The target is the ATP-dependent Clp protease adapter protein ClpS from Alphaproteobacteria.

Target sequence: MVNLDEYFPMYFNEKITMSEDENIDVSLATKATPKTKKPKMYKVILLNDDYTPMEFVVHILERYFGTTGSQAYELMMLVHQKGLAVVGVFSHDIAETKVMQVTELAQKHQHPLQCTMEKE

Starting antibody Fv, numbered sequentially along each chain: VH: EVQLVESGGGLVQPKGSLKLSCATSGFTFSDYWMHWVRQAPGKDLEWVARILNKLNEYATYYAASVKDRITISRDDSQSMLYLEMNSLRSEDTAMYYCVREDLDGPHPSMDFWGQGTTLTVSS VL: EIQMTQTTSSLSASLGDRVTISCRASQDIRKFLNWYQQQPDGAVKLLIYYASRLHSGVPSRFSGSGSGTDYSLTITNLEQEDIATYFCQQDSDHPWTFGGGTKLEIK

Backbone model:
Amino acid sequence: MVNLDEYFPMYFNEKITMSEDENIDVSLATKATPKTKKPKMYKVILLNDDYTPMEFVVHILERYFGTTGSQAYELMMLVHQKGLAVVGVFSHDIAETKVMQVTELAQKHQHPLQCTMEKE
Amino acid sequence: EVQLVESGGGLVQPKGSLKLSCATSGFTFSDYWMHWVRQAPGKDLEWVARILNKLNEYATYYAASVKDRITISRDDSQSMLYLEMNSLRSEDTAMYYCVREDLDGPHPSMDFWGQGTTLTVSS
Amino acid sequence: EIQMTQTTSSLSASLGDRVTISCRASQDIRKFLNWYQQQPDGAVKLLIYYASRLHSGVPSRFSGSGSGTDYSLTITNLEQEDIATYFCQQDSDHPWTFGGGTKLEIK
Repeated sequence: MVNLDEYFPMYFNEKITMSEDENIDVSLATKATPKTKKPKMYKVILLNDDYTPMEFVVHILERYFGTTGSQAYELMMLVHQKGLAVVGVFSHDIAETKVMQVTELAQKHQHPLQCTMEKE
Repeated sequence: EVQLVESGGGLVQPKGSLKLSCATSGFTFSDYWMHWVRQAPGKDLEWVARILNKLNEYATYYAASVKDRITISRDDSQSMLYLEMNSLRSEDTAMYYCVREDLDGPHPSMDFWGQGTTLTVSS
Repeated sequence: EIQMTQTTSSLSASLGDRVTISCRASQDIRKFLNWYQQQPDGAVKLLIYYASRLHSGVPSRFSGSGSGTDYSLTITNLEQEDIATYFCQQDSDHPWTFGGGTKLEIK
């Protein structure tokens, strides 16, 4: 039984997640080829709450944002520790779809998890 | 029935090029993420590449051993996955598997594998 | 890169036996581990995902366990169809990596 190990290892990343530089954006955003003119891109952001299970957040990240297991875990810990994290950067319509998918799944499972987007 | 059928393998000279194909059926291909995995004769399975769906802007990931020589791509309208391989080396001799990543489980896994197609790079 | 080690490359057992195949990761992979069966003809199928969850259609005589760096696959009541090579694989970090495999033979 490793529940305590899962809980305590979440804190071992505090050194990385306590950085105030661009490491907060350690997002697993899809690398797109830059255009000559800046396209309108949107950050997709997960917000922390006290009730959503950590495993559900990992599931969301793996399923909708294509992270590896450890990347999902690290992003979940970043959301937990910093109150929010950018989990991807997409065009407007894709970002809206992802916010809707995450919000609908959270509501279906009765979790208060909030997902939003903002212009980059 | 989920089906993944690889084709395009064969004998190729060193430094040559080859494009592998995978025809898929029995699932909504455009929603799923896909992989190529290879196995040299008598060796371990080696993950080669991953490609995500349209909602993830078709993001691609490659093993370091093949980066810059290999391109994974997909055609959602034809339900086809591709692997384009250039500058082939003897180390690329292997069985190549087309693999689907699970959409339905709580955690990702490579849940369906094709039968494979064999690439042989002559020495 | 996470290295996956299956120290037993070959295993012989009798029909009806119980066998356990071990897999070790070079770092904590938090149960992001899968098991595959490769038939002698090369066909591969998923058995276990997330360390212990049975993939659809897999007989219940297969089970997985473990956490951290140490994982195992257990097969009870061995049958002739279980002659195969068994691979562990981690999906914790890119690149996804496989163990060297454990070839199971029925004596």

All structures and binding outcomes here are computer predictions, not measurements.

## Trial 1: light-chain Ser52Asn + His94Tyr

This pair was predicted to boost binding over the starting design and became the incumbent. Light-chain position 52, in CDR-L2, made no lasting contact with the target as either residue. In CDR-L3, Tyr94 lay against target Thr68, as histidine had, and the binding pose moved. The larger ring may cover the threonine better, but neither mutation was tested alone.

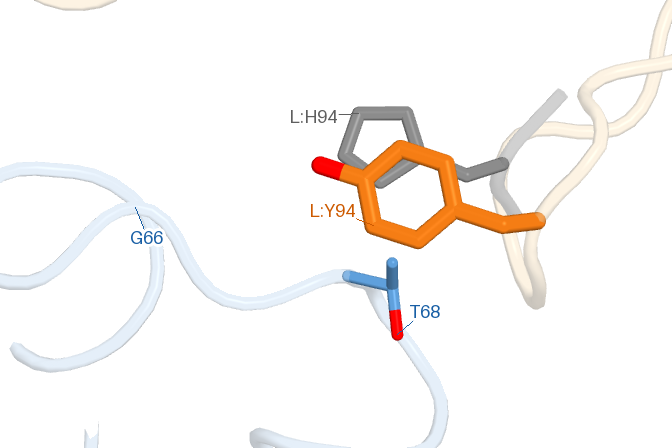
Light-chain His94Tyr near target Gly66 and Thr68, with the old side chain gray, the new one orange and target residues blue. In every panel, a dashed line is a polar contact in that particular model; a bond that most other predictions lack is treated as absent in the text.

## Trial 2: heavy-chain Leu55Ala

Predicted binding was essentially unchanged, so leucine stayed. This CDR-H2 side chain had rested on target Ile94 and Thr97. Alanine gave up that packing but kept the hydrogen bond from its backbone to target Lys98. The contacts do not explain why losing the packing cost so little in this incumbent.

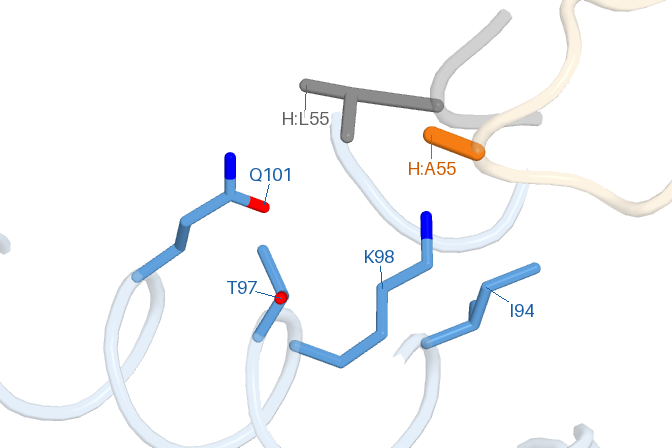
Heavy-chain Leu55Ala with target Ile94, Thr97, Lys98 and Gln101.

## Trial 3: light-chain Arg53Lys + Tyr94Pro

Together these mutations were predicted to diminish binding sharply, and both were dropped. Neither residue at light-chain position 53, in CDR-L2, engaged the target, and Pro94 still met target Thr68. The binder shifted, however, losing hydrogen bonds from heavy-chain Arg50 to target Gly66, light-chain Asp91 to target Gly69, and light-chain Ser92 to target Ser70. A new one joined the heavy-chain Gly105 backbone to target His59. Proline restricts the backbone and may have distorted CDR-L3, though its effect was not isolated.

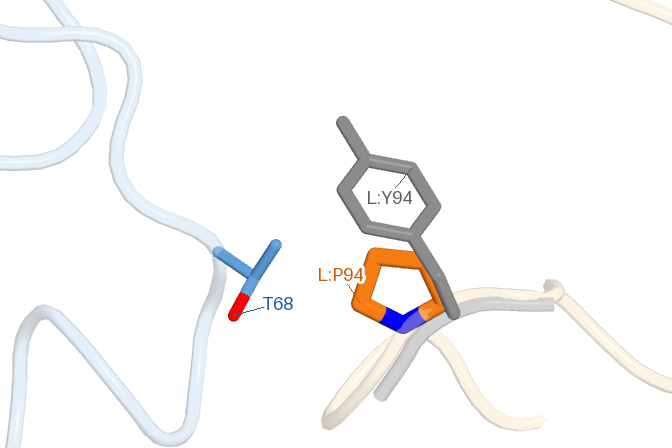
Light-chain Tyr94Pro beside target Thr68, with the old binder laid onto the new pose.

## Trial 4: heavy-chain Asn56Gly + Glu57Asp

The prediction was for diminished binding, and the incumbent stood. In CDR-H2, Asn56 had hydrogen-bonded to target Lys98, which glycine only grazed. Glu57 had brushed target Met41, Val89, Phe90, Ser91 and Ile94, whereas the shorter aspartate held no contact, and the pose changed. Lost reach at either position, or glycine's added flexibility, could be responsible.

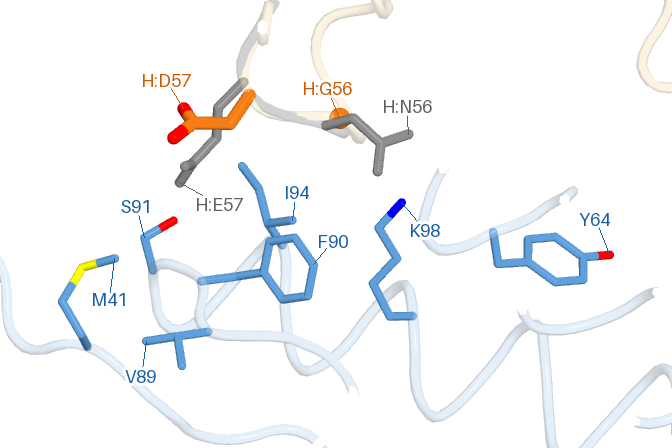
Heavy-chain Asn56Gly + Glu57Asp with target Met41, Tyr64, Val89, Phe90, Ser91, Ile94 and Lys98.

## Trial 5: heavy-chain Ala59Glu

This mutation left predicted binding about level and was not kept. Neither side chain at this CDR-H2 position stayed in touch with the target, so the added charge presumably had little to interact with.

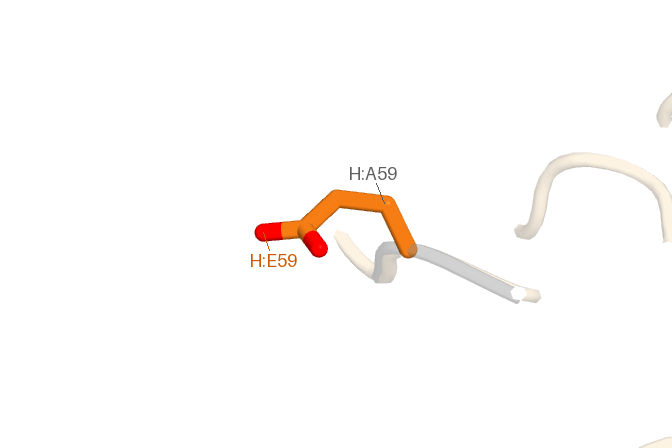
Heavy-chain Ala59Glu, with the old binder laid onto the new pose and no target residue close enough to draw.

## Trial 6: heavy-chain Trp33Lys

Binding was predicted to hold steady, and tryptophan remained. Its ring, in CDR-H1, had lain across target Glu62, Arg63 and Gly66. Lysine instead hydrogen-bonded to the backbone of target Arg63, while heavy-chain Asn56 settled against target Phe65 and light-chain Trp96 against target Thr68. Lysine is long enough to reach the surface, and the new contacts may have offset the missing ring.

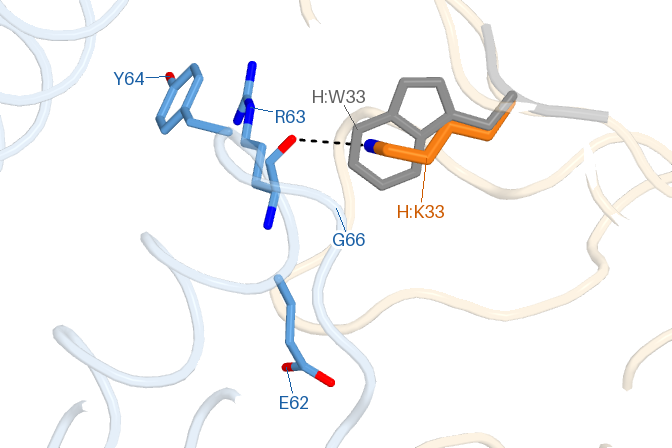
Heavy-chain Trp33Lys with target Glu62, Arg63, Tyr64 and Gly66.

## Trial 7: light-chain Arg53Leu

Leucine here was predicted to boost binding and joined the incumbent. Like arginine, it made no persistent contact with the target, but the pose adjusted and light-chain Trp96 came to rest on target Thr68. Removing a positive charge from CDR-L2 may have helped indirectly, although the residue's own contacts offer no explanation.

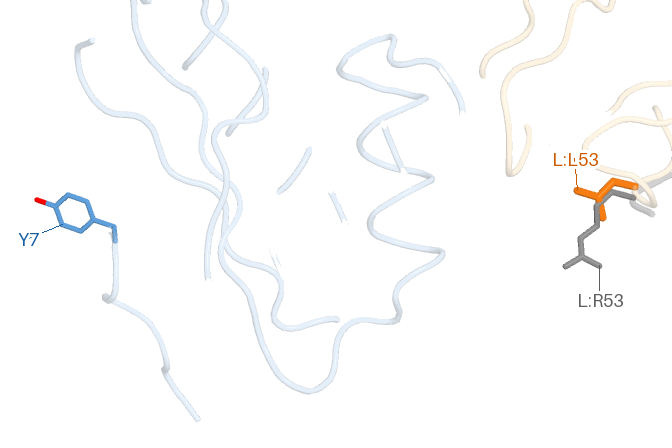
Light-chain Arg53Leu with target Tyr7.

## Trial 8: heavy-chain Leu103His + light-chain Arg30Lys

A predicted boost in binding made this variant the incumbent. In CDR-H3, Leu103 had pressed against target Arg63 and hydrogen-bonded to it through the backbone, whereas histidine only skimmed it. Heavy-chain Trp33 also lost its packing there. In CDR-L1, Lys30 leaned on target Tyr73 as arginine had, and nearby light-chain Phe32 gained packing with target Glu62 and Tyr73. A better seat for that ring may have outweighed the losses, but the credit cannot be assigned to either mutation.

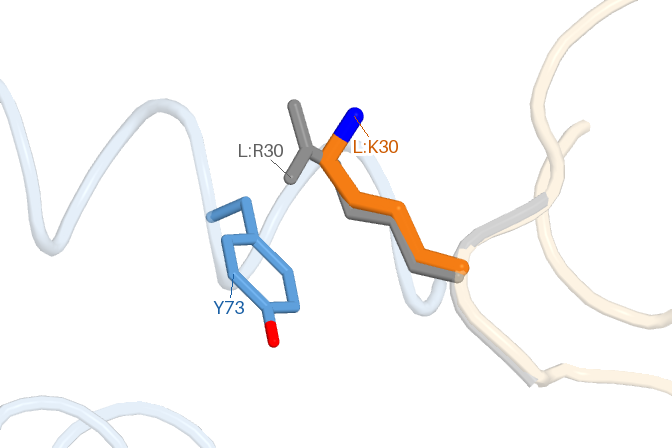
Light-chain Arg30Lys beside target Tyr73, with the old binder laid onto the new pose.

## Trial 9: heavy-chain Lys54Asn + light-chain Phe32Asn

The pair made little difference to predicted binding and was set aside. In CDR-H2, Lys54 had brushed target Asn23 and Ile94, and asparagine brushed only Ile94. Light-chain Asn32 lost the ring's packing, keeping faint contact with target Glu62 and Gly69.

As the pose moved, backbone hydrogen bonds from heavy-chain Pro106 to target His59 and light-chain Asp91 to target Gly69 disappeared. Meanwhile, heavy-chain His103 bonded to the target Arg63 backbone and light-chain Asp93 nestled against target Ser70. These gains may have balanced the losses.

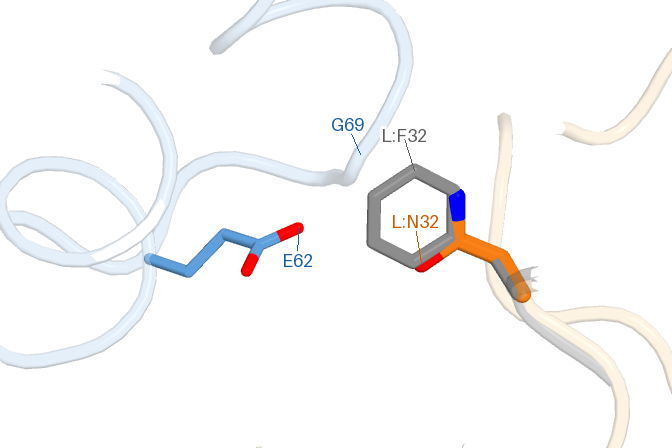
Light-chain Phe32Asn near target Glu62 and Gly69, with the old binder laid onto the new pose.

## Trial 10: heavy-chain His107Tyr

Tyrosine was predicted to diminish binding, so histidine was retained. In CDR-H3, His107 had hydrogen-bonded to target Glu62, while tyrosine made only glancing contact with target Glu55 and Glu62. The compact imidazole probably places a donor by the carboxylate in a way the longer phenol cannot.

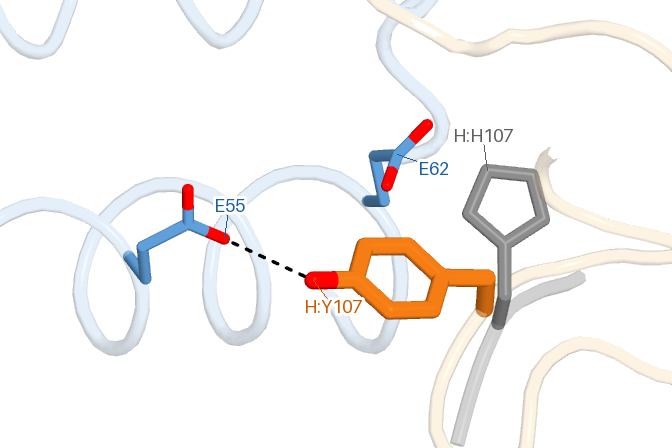
Heavy-chain His107Tyr with target Glu55 and Glu62.

## Trial 11: heavy-chain Trp33Thr + Leu55Glu

With both mutations, predicted binding diminished, and neither was carried forward. Heavy-chain Thr33 fell short of target Gly66, which tryptophan had covered. Glu55 kept the backbone bond to target Lys98 and added a hydrogen bond to target Gln101, but gave up leucine's packing with target Met18, Ile94 and Thr97. The binder moved, breaking heavy-chain Glu57's hydrogen bonds to target Ser91 and heavy-chain Asp104's salt bridge with target Arg63. Lost nonpolar contact at either site may have unseated it.

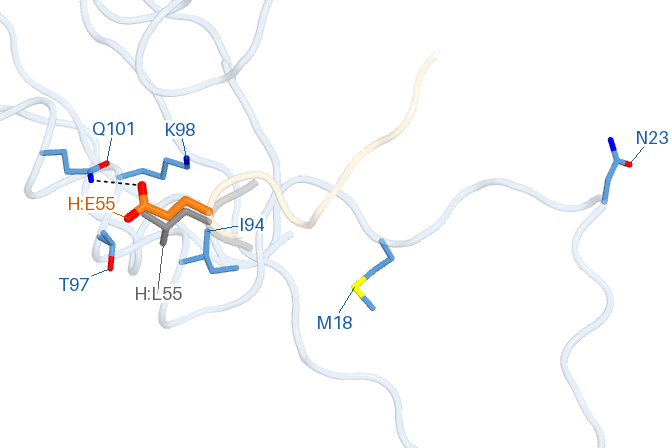
Heavy-chain Leu55Glu with target Met18, Asn23, Ile94, Thr97, Lys98 and Gln101.

## Trial 12: heavy-chain Trp33Ala

On its own, this mutation was predicted to diminish binding, and it was discarded. Alanine did not reach target Gly66, and in the altered pose heavy-chain Glu57 lost its hold on target Phe90 and Ser91. New contacts of heavy-chain Asn56 with target Phe65 and heavy-chain His103 with target Arg63 evidently did not compensate. Since lysine was tolerated earlier, position 33 may need reach more than aromaticity.

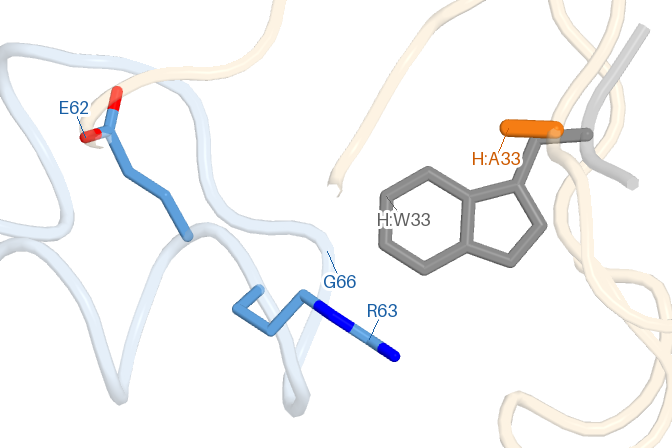
Heavy-chain Trp33Ala with target Glu62, Arg63 and Gly66.

## Trial 13: heavy-chain Leu55Val

The incumbent stayed, as valine was predicted to diminish binding. It kept the packing with target Thr97 and the backbone bond to target Lys98, but let go of target Met18 and Ile94. The pose changed, with heavy-chain Glu57 losing its bond to the target Ser91 side chain and heavy-chain Trp33 regaining target Arg63. Size alone is a poor explanation, because alanine was tolerated earlier. Valine's branching near the backbone may fit badly, or leucine may have mattered more once it also met target Met18.

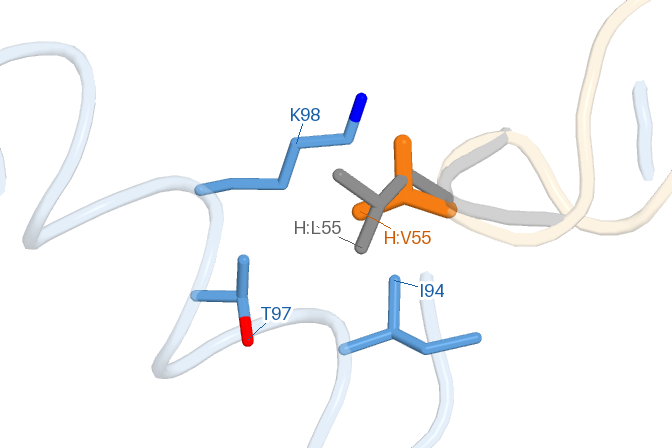
Heavy-chain Leu55Val near target Ile94, Thr97 and Lys98, with the old binder laid onto the new pose.

## Trial 14: light-chain Ser92Val

No appreciable change in binding was predicted, and serine stayed. In CDR-L3, valine preserved most of serine's backbone hydrogen bonds to target Thr68, Gly69 and Ser70 and added packing with the latter two. One bond to target Ser70 was lost, as was light-chain Asp91's bond to target Gly69. This position seems to work mainly through its backbone.

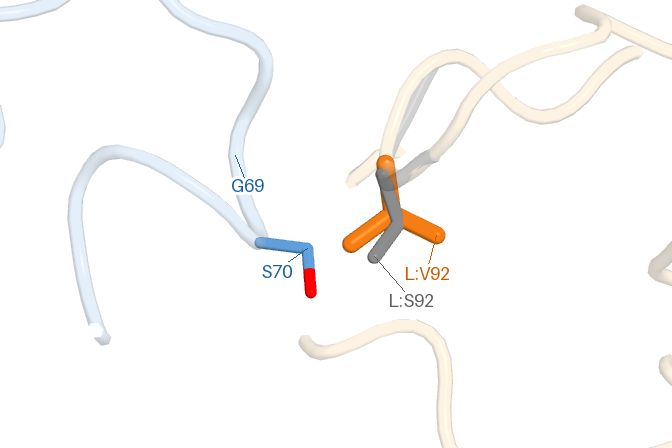
Light-chain Ser92Val with target Gly69 and Ser70.

## The final design

The best design was the incumbent from trial 8, carrying heavy-chain Leu103His and light-chain Arg30Lys + Ser52Asn + Arg53Leu + His94Tyr. It was predicted to bind far better than the start, with a confidently modelled interface.

Final sequence: VH: EVQLVESGGGLVQPKGSLKLSCATSGFTFSDYWMHWVRQAPGKDLEWVARILNKLNEYATYYAASVKDRITISRDDSQSMLYLEMNSLRSEDTAMYYCVREDHDGPHPSMDFWGQGTTLTVSS VL: EIQMTQTTSSLSASLGDRVTISCRASQDIKKFLNWYQQQPDGAVKLLIYYANLLHSGVPSRFSGSGSGTDYSLTITNLEQEDIATYFCQQDSDYPWTFGGGTKLEIK

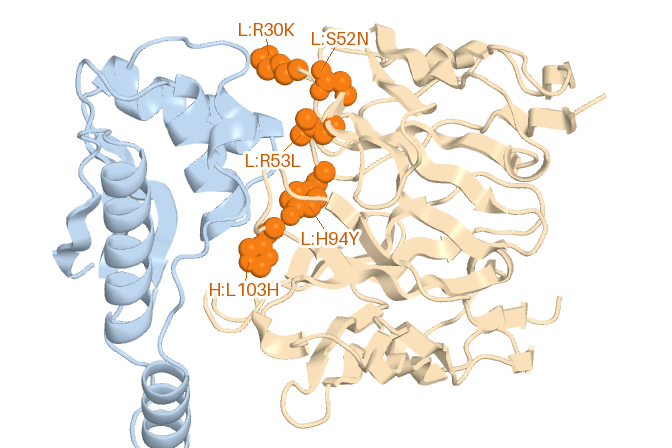
The final complex, with the target pale blue, the binder pale orange and side chains that differ from the start as orange spheres.

## What the target wants

Around target Glu62, Arg63 and Gly66, the predictions favored histidine as a hydrogen-bond donor at heavy-chain 107 and a long side chain at heavy-chain 33. Heavy-chain Arg50 and Asp104, never mutated, supplied a hydrogen bond and a salt bridge. Along target Ser91 to Lys98, they favored heavy-chain Leu55 for nonpolar packing, with Asn56 and Glu57 as polar partners.

At target Thr68 to Ser70, the favored arrangement was backbone hydrogen bonding from light-chain 91 and 92, with tyrosine at 94. Light-chain Lys30 and Phe32 covered target Tyr73, though the ring was not shown to be essential. Leucine was preferred to arginine at light-chain 53 despite making no steady contact.

The predictions disfavored alanine at heavy-chain 33, valine at 55 and tyrosine at 107. On evidence from paired mutations only, they also argued against shortening heavy-chain 56 and 57, combining heavy-chain Thr33 with Glu55, and especially combining light-chain Pro94 with Lys53.